# Fitting two helices to MAC-inhibitory protein

This site on MAC-inhibitory protein from Cyprinoidei poses a problem of mixed chemistry. Its strands and loops expose oily side chains alongside charges and backbone groups. A binder has to cover the oily surface without stranding polar atoms that would otherwise bond with water.

The target sequence, possibly a single domain: MDLQISLFLLFILFTAGHSLSCYECLSLTGSCTQTSQCPTELTSCLNAEFNVYVAPVTVRGCTPSVCSSGSINLGFGRGSSLCCNTDLCNDQKLPDLSTNAPNGKTCYFCDGNTCSNTVSCSGSEDRCLKATVTVGGKSQVLKGCVSKSLCDATKLIPGVESASCCEGNLCNSNR

The starting design, a 63-residue minibinder: QKKKKEKEIKEFREEMEEKIKIAKEEIKKAKSSGNKKSEVNIKYPALLDFISDSQDFYKKLKQ

Structure prediction before any mutation:
């Protein structure tokens, strides 16, 4: 077996360990200039924010390849995400959700343990979410409007015990 | 009424900033000890905690 085949095998072995690099942050008001080399199983970069009253919390970092772009409206706050899969790609500007037109869908949302409030969905938010989350030993139910693709990604987040998304208006009832 | 709501929003913001700061320090310490998955296992639960606290705060402001 000649030198060309040996060099080809070395090239494959040399490139097999390369991992994606992403911007990394968890910030309420700060800058997001740090970077991280992703573990091999995390093959996408995430840029996400969640807005409530005071300022957005911004999260950037490595995420599984199932990561997807979309938005969520939990009534008390709104969020969006964008995903990409090239080195340091996750510094793109997130869309301004206030400009999305109502899309005719209505979902329940929760204000603590009372989940009878309703919210009008907008843009690509074509599902109603019901999720149970546990953080610090505290369990809560989240309900609202969500893009289907973002709902599918939500099921993989640590702390989400269950998540389901349904298509009918107000379909995310207590049952 | 307006002053009370503004004070509560400011206090909530300060509490959230402190929790985010603590989570960032925990990530830094975990990276120093070689835990390469610390970002996912600390960062995203911190985001969920922010969302959960915001839901409770929303209920408080309605009253």

Every structure and outcome here is computed, with nothing measured in a lab. Each step makes swaps in the running best and is compared with it. Residues belong to the binder unless identified as the target's.

## The middle of helix 2 and its surroundings

Step 1. What happens with Lys36 to His and Ile51 to Leu?

Result: The pair is predicted to be tolerated, and the start remains the running best. Ile51 nestles among target Phe50, Phe76 and Leu142, whereas leucine keeps only target Phe50, suggesting some slack in this hydrophobic patch. Position 36 stays peripheral.

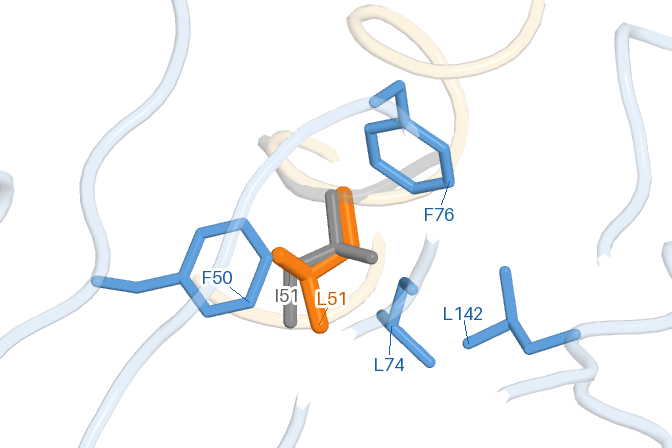
Ile51 to Leu near target Phe50, Phe76 and Leu142, with the old side chain gray, the new one orange and target residues blue. These views use one predicted model apiece and draw its polar contacts as dashes; only those that persist from model to model count as bonds in the text.

Step 2. How do Glu39 to Arg and Phe50 to Leu fare?

Result: Predicted to be tolerated, they are not kept. Arginine turns a like-charge encounter with target Glu24 into a salt bridge. Leucine retains target Val57 but loses the ring's contacts with target Phe50 and Val52, so gain and loss may cancel.

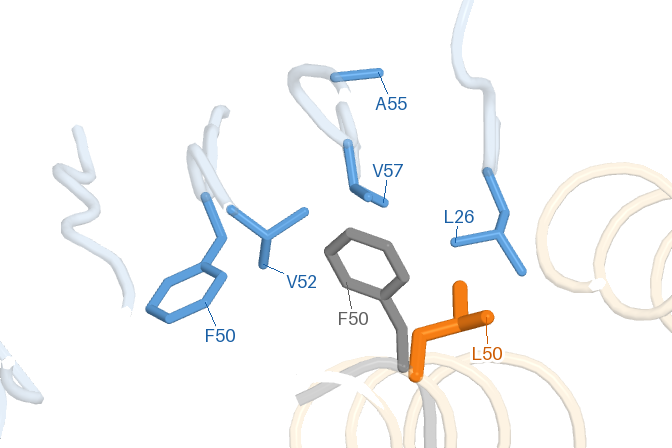
Phe50 to Leu beside target Phe50, Val52 and Val57.

Step 3. What about Glu17 to Asp with Asp49 to Ser?

Result: Both together are predicted to be tolerated, leaving the running best unchanged. The shorter side chains still reach target Leu28 and Val135, respectively. Neither original acid had a salt bridge with the target to lose.

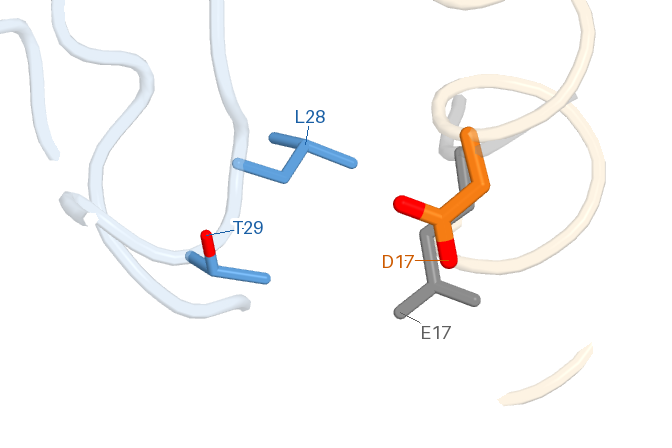
Glu17 to Asp near target Leu28 and Thr29.

Step 4. What follows from Ile20 to Thr, Asp56 to Lys and Tyr58 to Trp?

Result: The trio is predicted to be damaging and is dropped. Threonine only grazes target Leu26, which isoleucine covered. Lysine forfeits the salt bridge to target Lys138 and the hydrogen bond to target Gln140. Tryptophan keeps tyrosine's partners, and no single swap can be blamed.

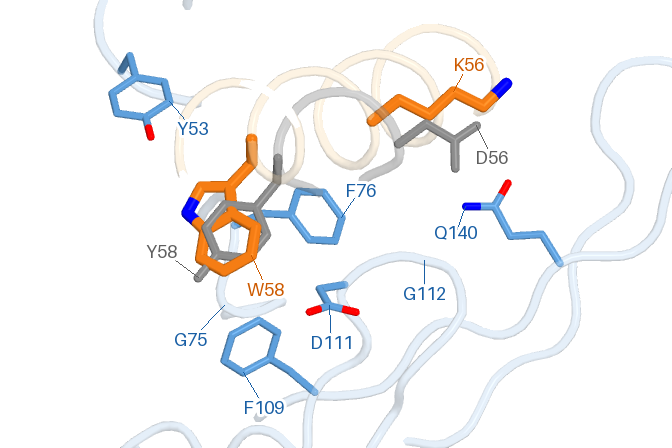
Tyr58 to Trp and Asp56 to Lys, with target Tyr53, Phe76, Phe109, Asp111 and Gln140.

Step 5. What do Pro45 to Gly and Ser54 to Gly do?

Result: This pair is predicted to be advantageous and enters the running best. Position 45 leaves target Pro158, and position 54 now only brushes target Val52 and Phe76. Those losses do not explain the gain. Removing a helix-straining proline or making room at 54 might let the binder settle differently; Ile20 now reaches target Val57.

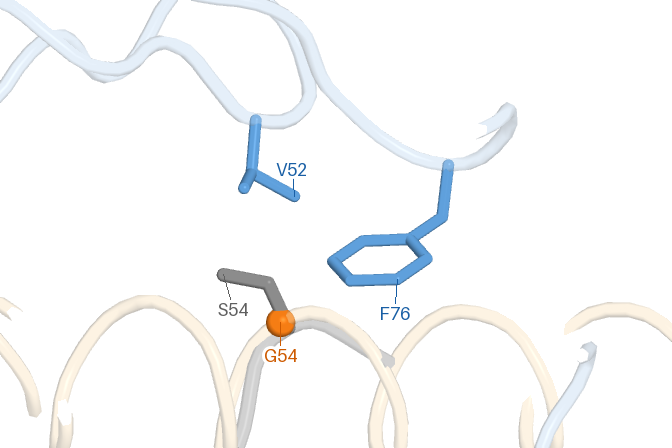
Ser54 to Gly opposite target Val52 and Phe76.

## Around the target's Gln140

Step 6. How does the design respond to Asn41 to Asp and Ser52 to Lys?

Result: The swaps are predicted to be tolerated but are not adopted. Serine's hydrogen bond to target Gln140 gives way to lysine lying along target Lys138 and Gln140. Asp56 loses its bonds to both, while Gln55 gains one to target Gln140, perhaps compensating. Position 41 still skims target Pro158.

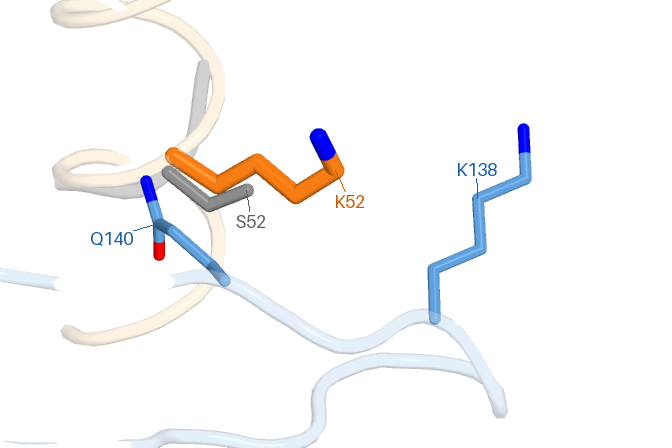
Ser52 to Lys beside target Lys138 and Gln140.

Step 7. And Lys31 to Leu with Ser52 to Thr?

Result: Again the change is predicted to be tolerated, and the running best stands. Threonine rests against target Gln140 while Gln55 supplies the hydrogen bond, so serine's bond appears replaceable. Leucine gives up only Lys31's faint contact with target Glu24 and Gln34.

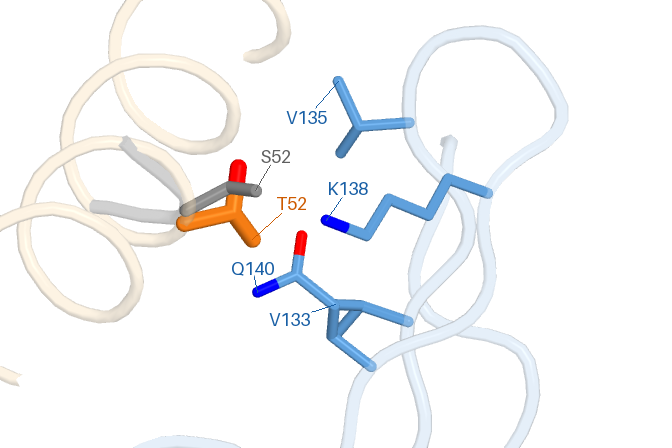
Ser52 to Thr near target Val135, Lys138 and Gln140.

Step 8. What comes of Gly54 to Met and Gln55 to Arg?

Result: This combination is predicted to be severely damaging and is discarded. Methionine presses against target Phe50 and Val52. Arginine keeps glutamine's hydrogen bond to the target's Val141 backbone and adds one to target Gln140, but loses the bond to the target's Cys110 backbone. Helix 1 contacts also slip, suggesting that the added bulk displaces the binder.

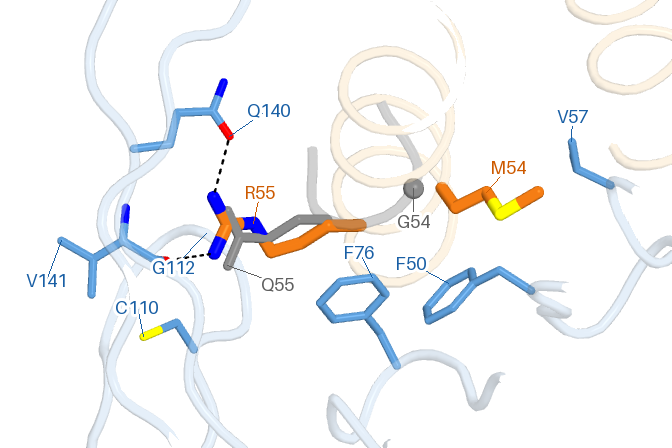
Gln55 to Arg and Gly54 to Met among target Phe50, Phe76, Cys110, Gln140 and Val141.

## The hydrophobic face of helix 2

Step 9. How do Leu48 to His and Phe50 to Met perform?

Result: They are predicted to be damaging and are set aside. Histidine trades leucine's packing against target Gly159 and Val160 for a hydrogen bond to the target's Pro158 backbone. Methionine holds only target Val57, as leucine did in step 2. That comparison casts suspicion on the polar histidine, without isolating it.

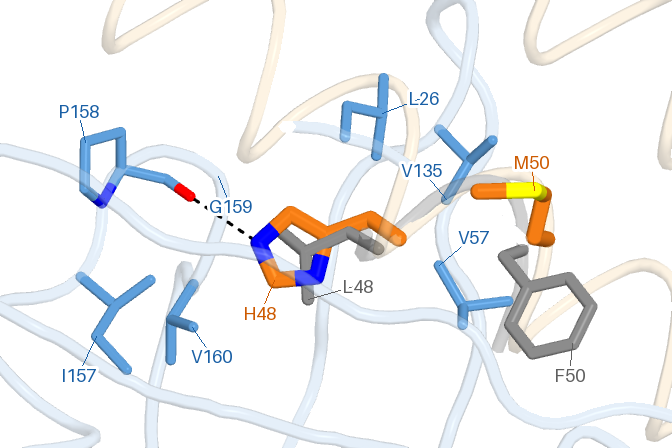
Leu48 to His and Phe50 to Met, with target Val57, Pro158, Gly159 and Val160.

Step 10. What is the effect of Ile51 to Val and Lys62 to Leu?

Result: The prediction is that both are tolerated, with no new running best. Valine, branched like isoleucine, preserves its hydrophobic partners. Leucine touches target Asp111 without lysine's salt bridge, which therefore seems dispensable.

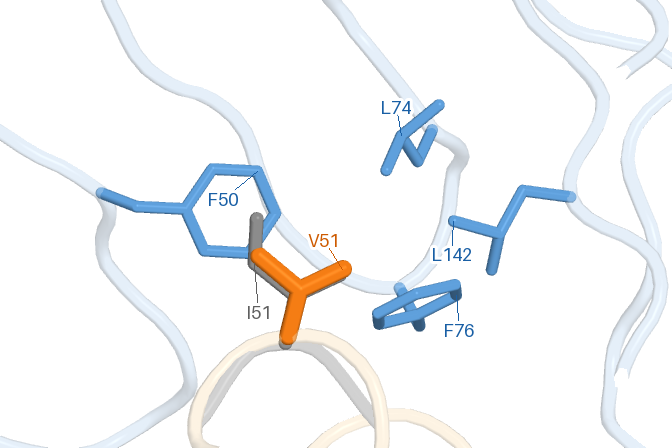
Ile51 to Val among target Phe50, Phe76 and Leu142.

Step 11. What about Phe12 to Tyr, Tyr44 to Met and Ile51 to Ser?

Result: Predicted to be damaging, the set is rejected. Tyr12 keeps target Val52 and adds target Ala55. Methionine loosens Tyr44's hold on target Leu46 and Ile157 and loses its hydrogen bond to target Thr63. Serine retains only target Phe50, but so did the tolerated leucine, so any cost at 51 may reflect polarity or small size.

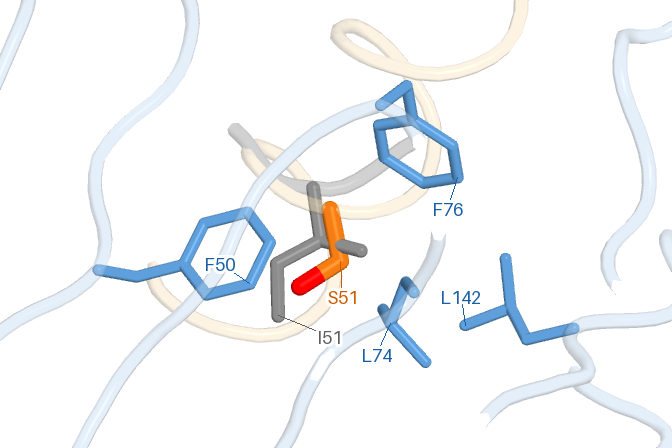
Ile51 to Ser facing target Phe50, Phe76 and Leu142.

Step 12. Where do Leu47 to Ile, Phe50 to Tyr and Phe57 to Tyr lead?

Result: These swaps are predicted to be damaging and go no further. Ile47 adds target Val57 to its contact with target Val59, and Tyr50 gains hydrogen bonds to the target's Val52 and Ala55 backbone. Tyr57 shifts from target Tyr53 to target Val52. The contacts give no clear explanation, though burying hydroxyls can cost more than new bonds repay.

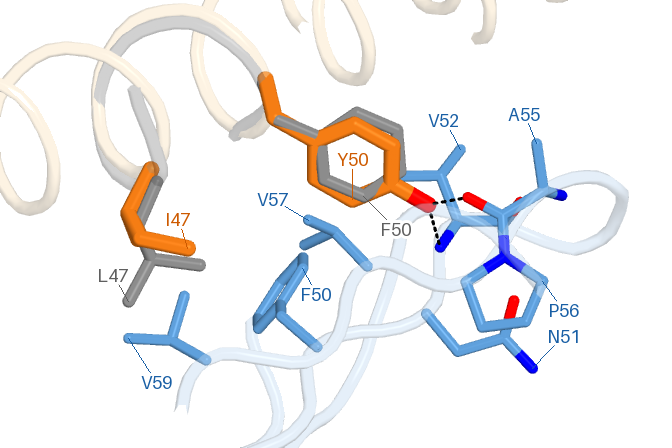
Phe50 to Tyr and Leu47 to Ile near target Val52, Ala55, Val57 and Val59.

## The end of helix 2 and the flanking contacts

Step 13. What happens with Glu17 to Met and Tyr58 to Lys?

Result: The pair is predicted to be damaging, so it is dropped. Methionine still meets target Leu28. Tyr58 spans target Tyr53, Phe76, Phe109 and Asp111, while lysine keeps only target Phe76. A flexible, charged chain is probably a poor substitute for a ring among these aromatics.

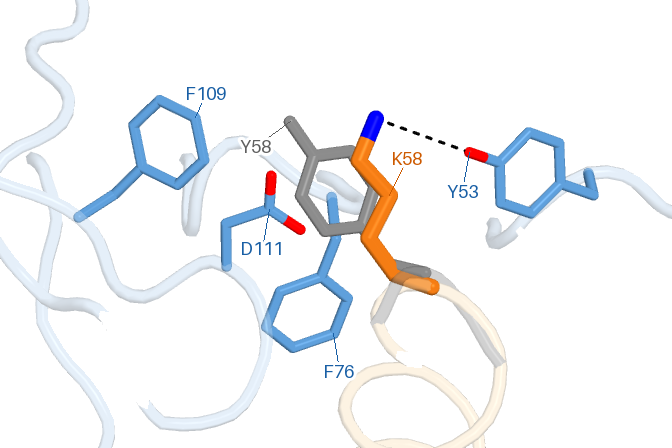
Tyr58 to Lys beside target Tyr53, Phe76, Phe109 and Asp111.

Step 14. How about Phe12 to Thr, Tyr58 to Ile and Leu61 to Phe?

Result: This set too is predicted to be damaging and is not kept. Position 12 moves from target Val52 to target Val54. Isoleucine misses target Tyr53 and Phe109, and Phe61 loses leucine's contact with target Tyr53. Uncovering these target rings is a plausible cause.

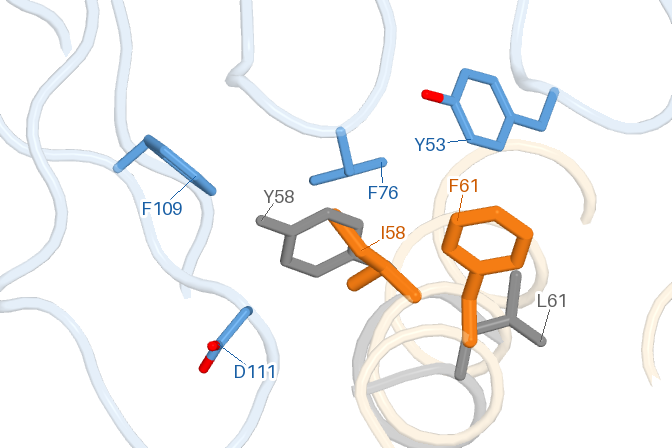
Tyr58 to Ile and Leu61 to Phe near target Tyr53, Phe76 and Phe109.

Step 15. What do Ala46 to Leu and Phe50 to Glu bring?

Result: They are predicted to be tolerated, and the running best holds. Leucine keeps target Leu26 and extends to target Val57. Glutamate retains the ring's partners and bonds to the target's Val52 backbone. A charge is surprising on this oily surface, and leucine's extra packing may mask a cost.

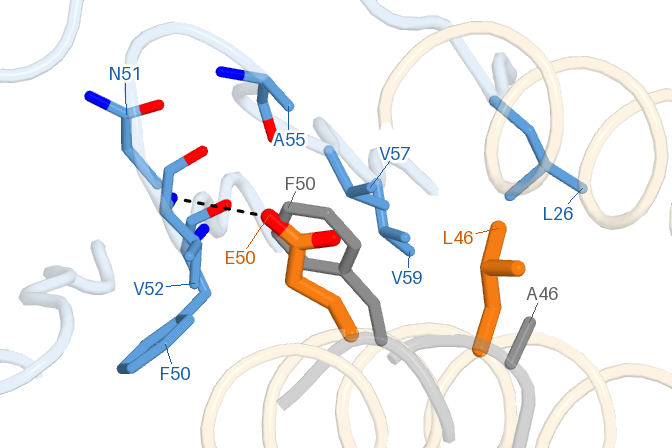
Phe50 to Glu and Ala46 to Leu, with target Leu26, Phe50, Val52 and Val57.

Step 16. How do Lys24 to Gln, Val40 to Met and Ser52 to Lys fare?

Result: Predicted to be advantageous, all three join the running best. Glutamine preserves the hydrogen bond to the target's Leu26 backbone. Methionine settles against target Leu42, which valine hardly reached. Lys52 trades serine's hydrogen bond for packing along target Val135 and Gln140. It brought no gain alongside Asp41 in step 6, so the credit stays with the combination.

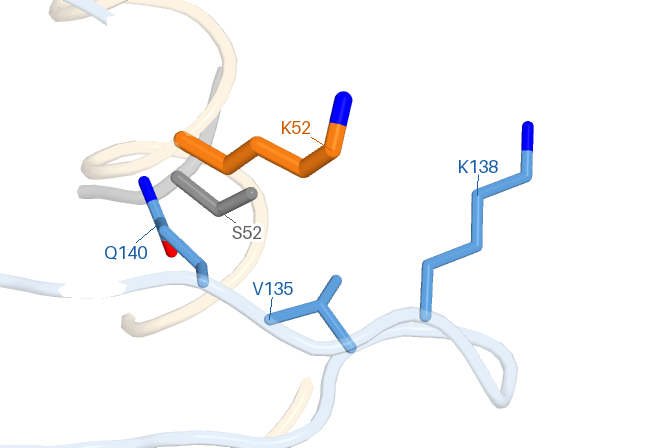
Ser52 to Lys near target Val135, Lys138 and Gln140.

Step 17. What follows from Ile9 to Phe, Glu18 to Arg and Tyr58 to Phe?

Result: The trio is predicted to be tolerated but is not carried forward. Position 9 still touches target Tyr53, and position 18 remains out of contact. Phe58 keeps target Phe76, Phe109 and Asp111, suggesting that the ring matters more than the hydroxyl.

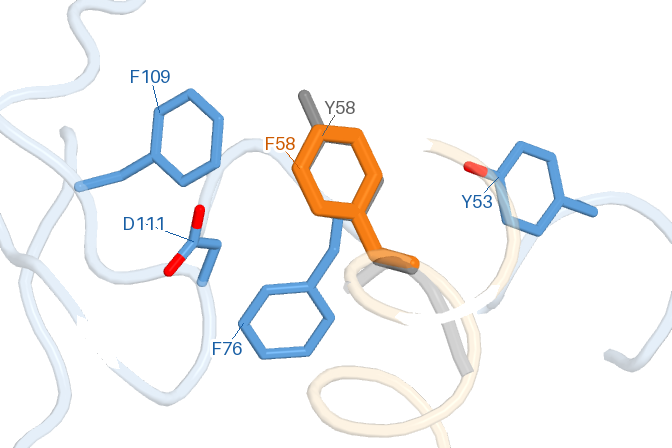
Tyr58 to Phe beside target Phe76, Phe109 and Asp111.

Step 18. What about Gly45 to Leu and Lys59 to Tyr?

Result: These are predicted to be tolerated, and the running best is unchanged. Leucine lightly brushes target Val135 and Pro158 where glycine made no lasting contact, so glycine itself seems unnecessary. Position 59 moves from target Asp111 to target Asn113.

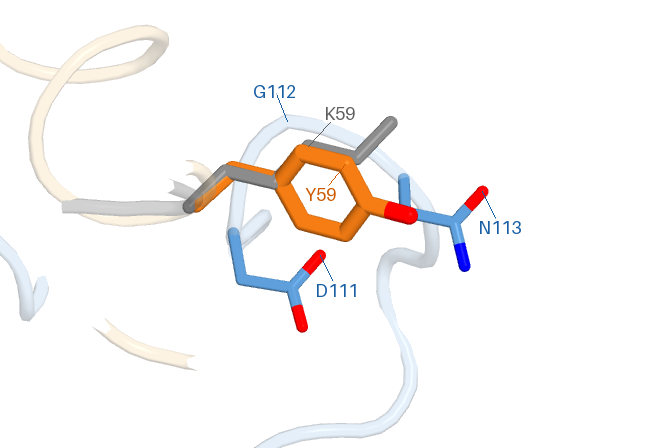
Lys59 to Tyr near target Asp111, Gly112 and Asn113.

## The whole interface

The best design comes from step 16 and carries Lys24 to Gln, Val40 to Met, Pro45 to Gly, Ser52 to Lys and Ser54 to Gly. It is predicted to be far better than the start, with a confidently modelled interface.

Its sequence: QKKKKEKEIKEFREEMEEKIKIAQEEIKKAKSSGNKKSEMNIKYGALLDFIKDGQDFYKKLKQ

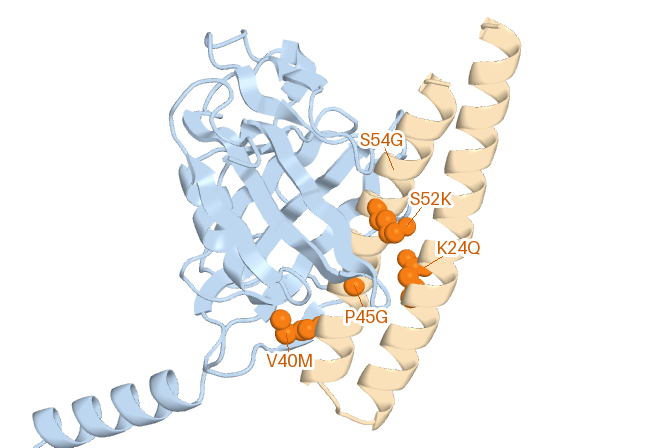
The final complex, with the target pale blue, the binder pale orange and side chains that differ from the start as orange spheres.

Since swaps come in groups, advice on single positions is an inference. The predictions favor a hydrophobic face on helix 2: Tyr44 against target Leu46 and Ile157, Leu47 on target Val59, Leu48 by target Ile157 and Gly159, and an aliphatic residue at 51. Phe50 covers target Val52 and Val57 but accepts some substitutes. On helix 1, Ile20 covers target Leu26.

They also favor tyrosine or phenylalanine at 58, Gln55 bonding to the target's backbone, and glycine at 54. Gln24, Met40 and Lys52 do well together, while individual salt bridges at the rim appear optional. The changes to avoid are added bulk at 54 and 55 together, polar replacements at 20, 48 and 51, and loss of the ring at 58.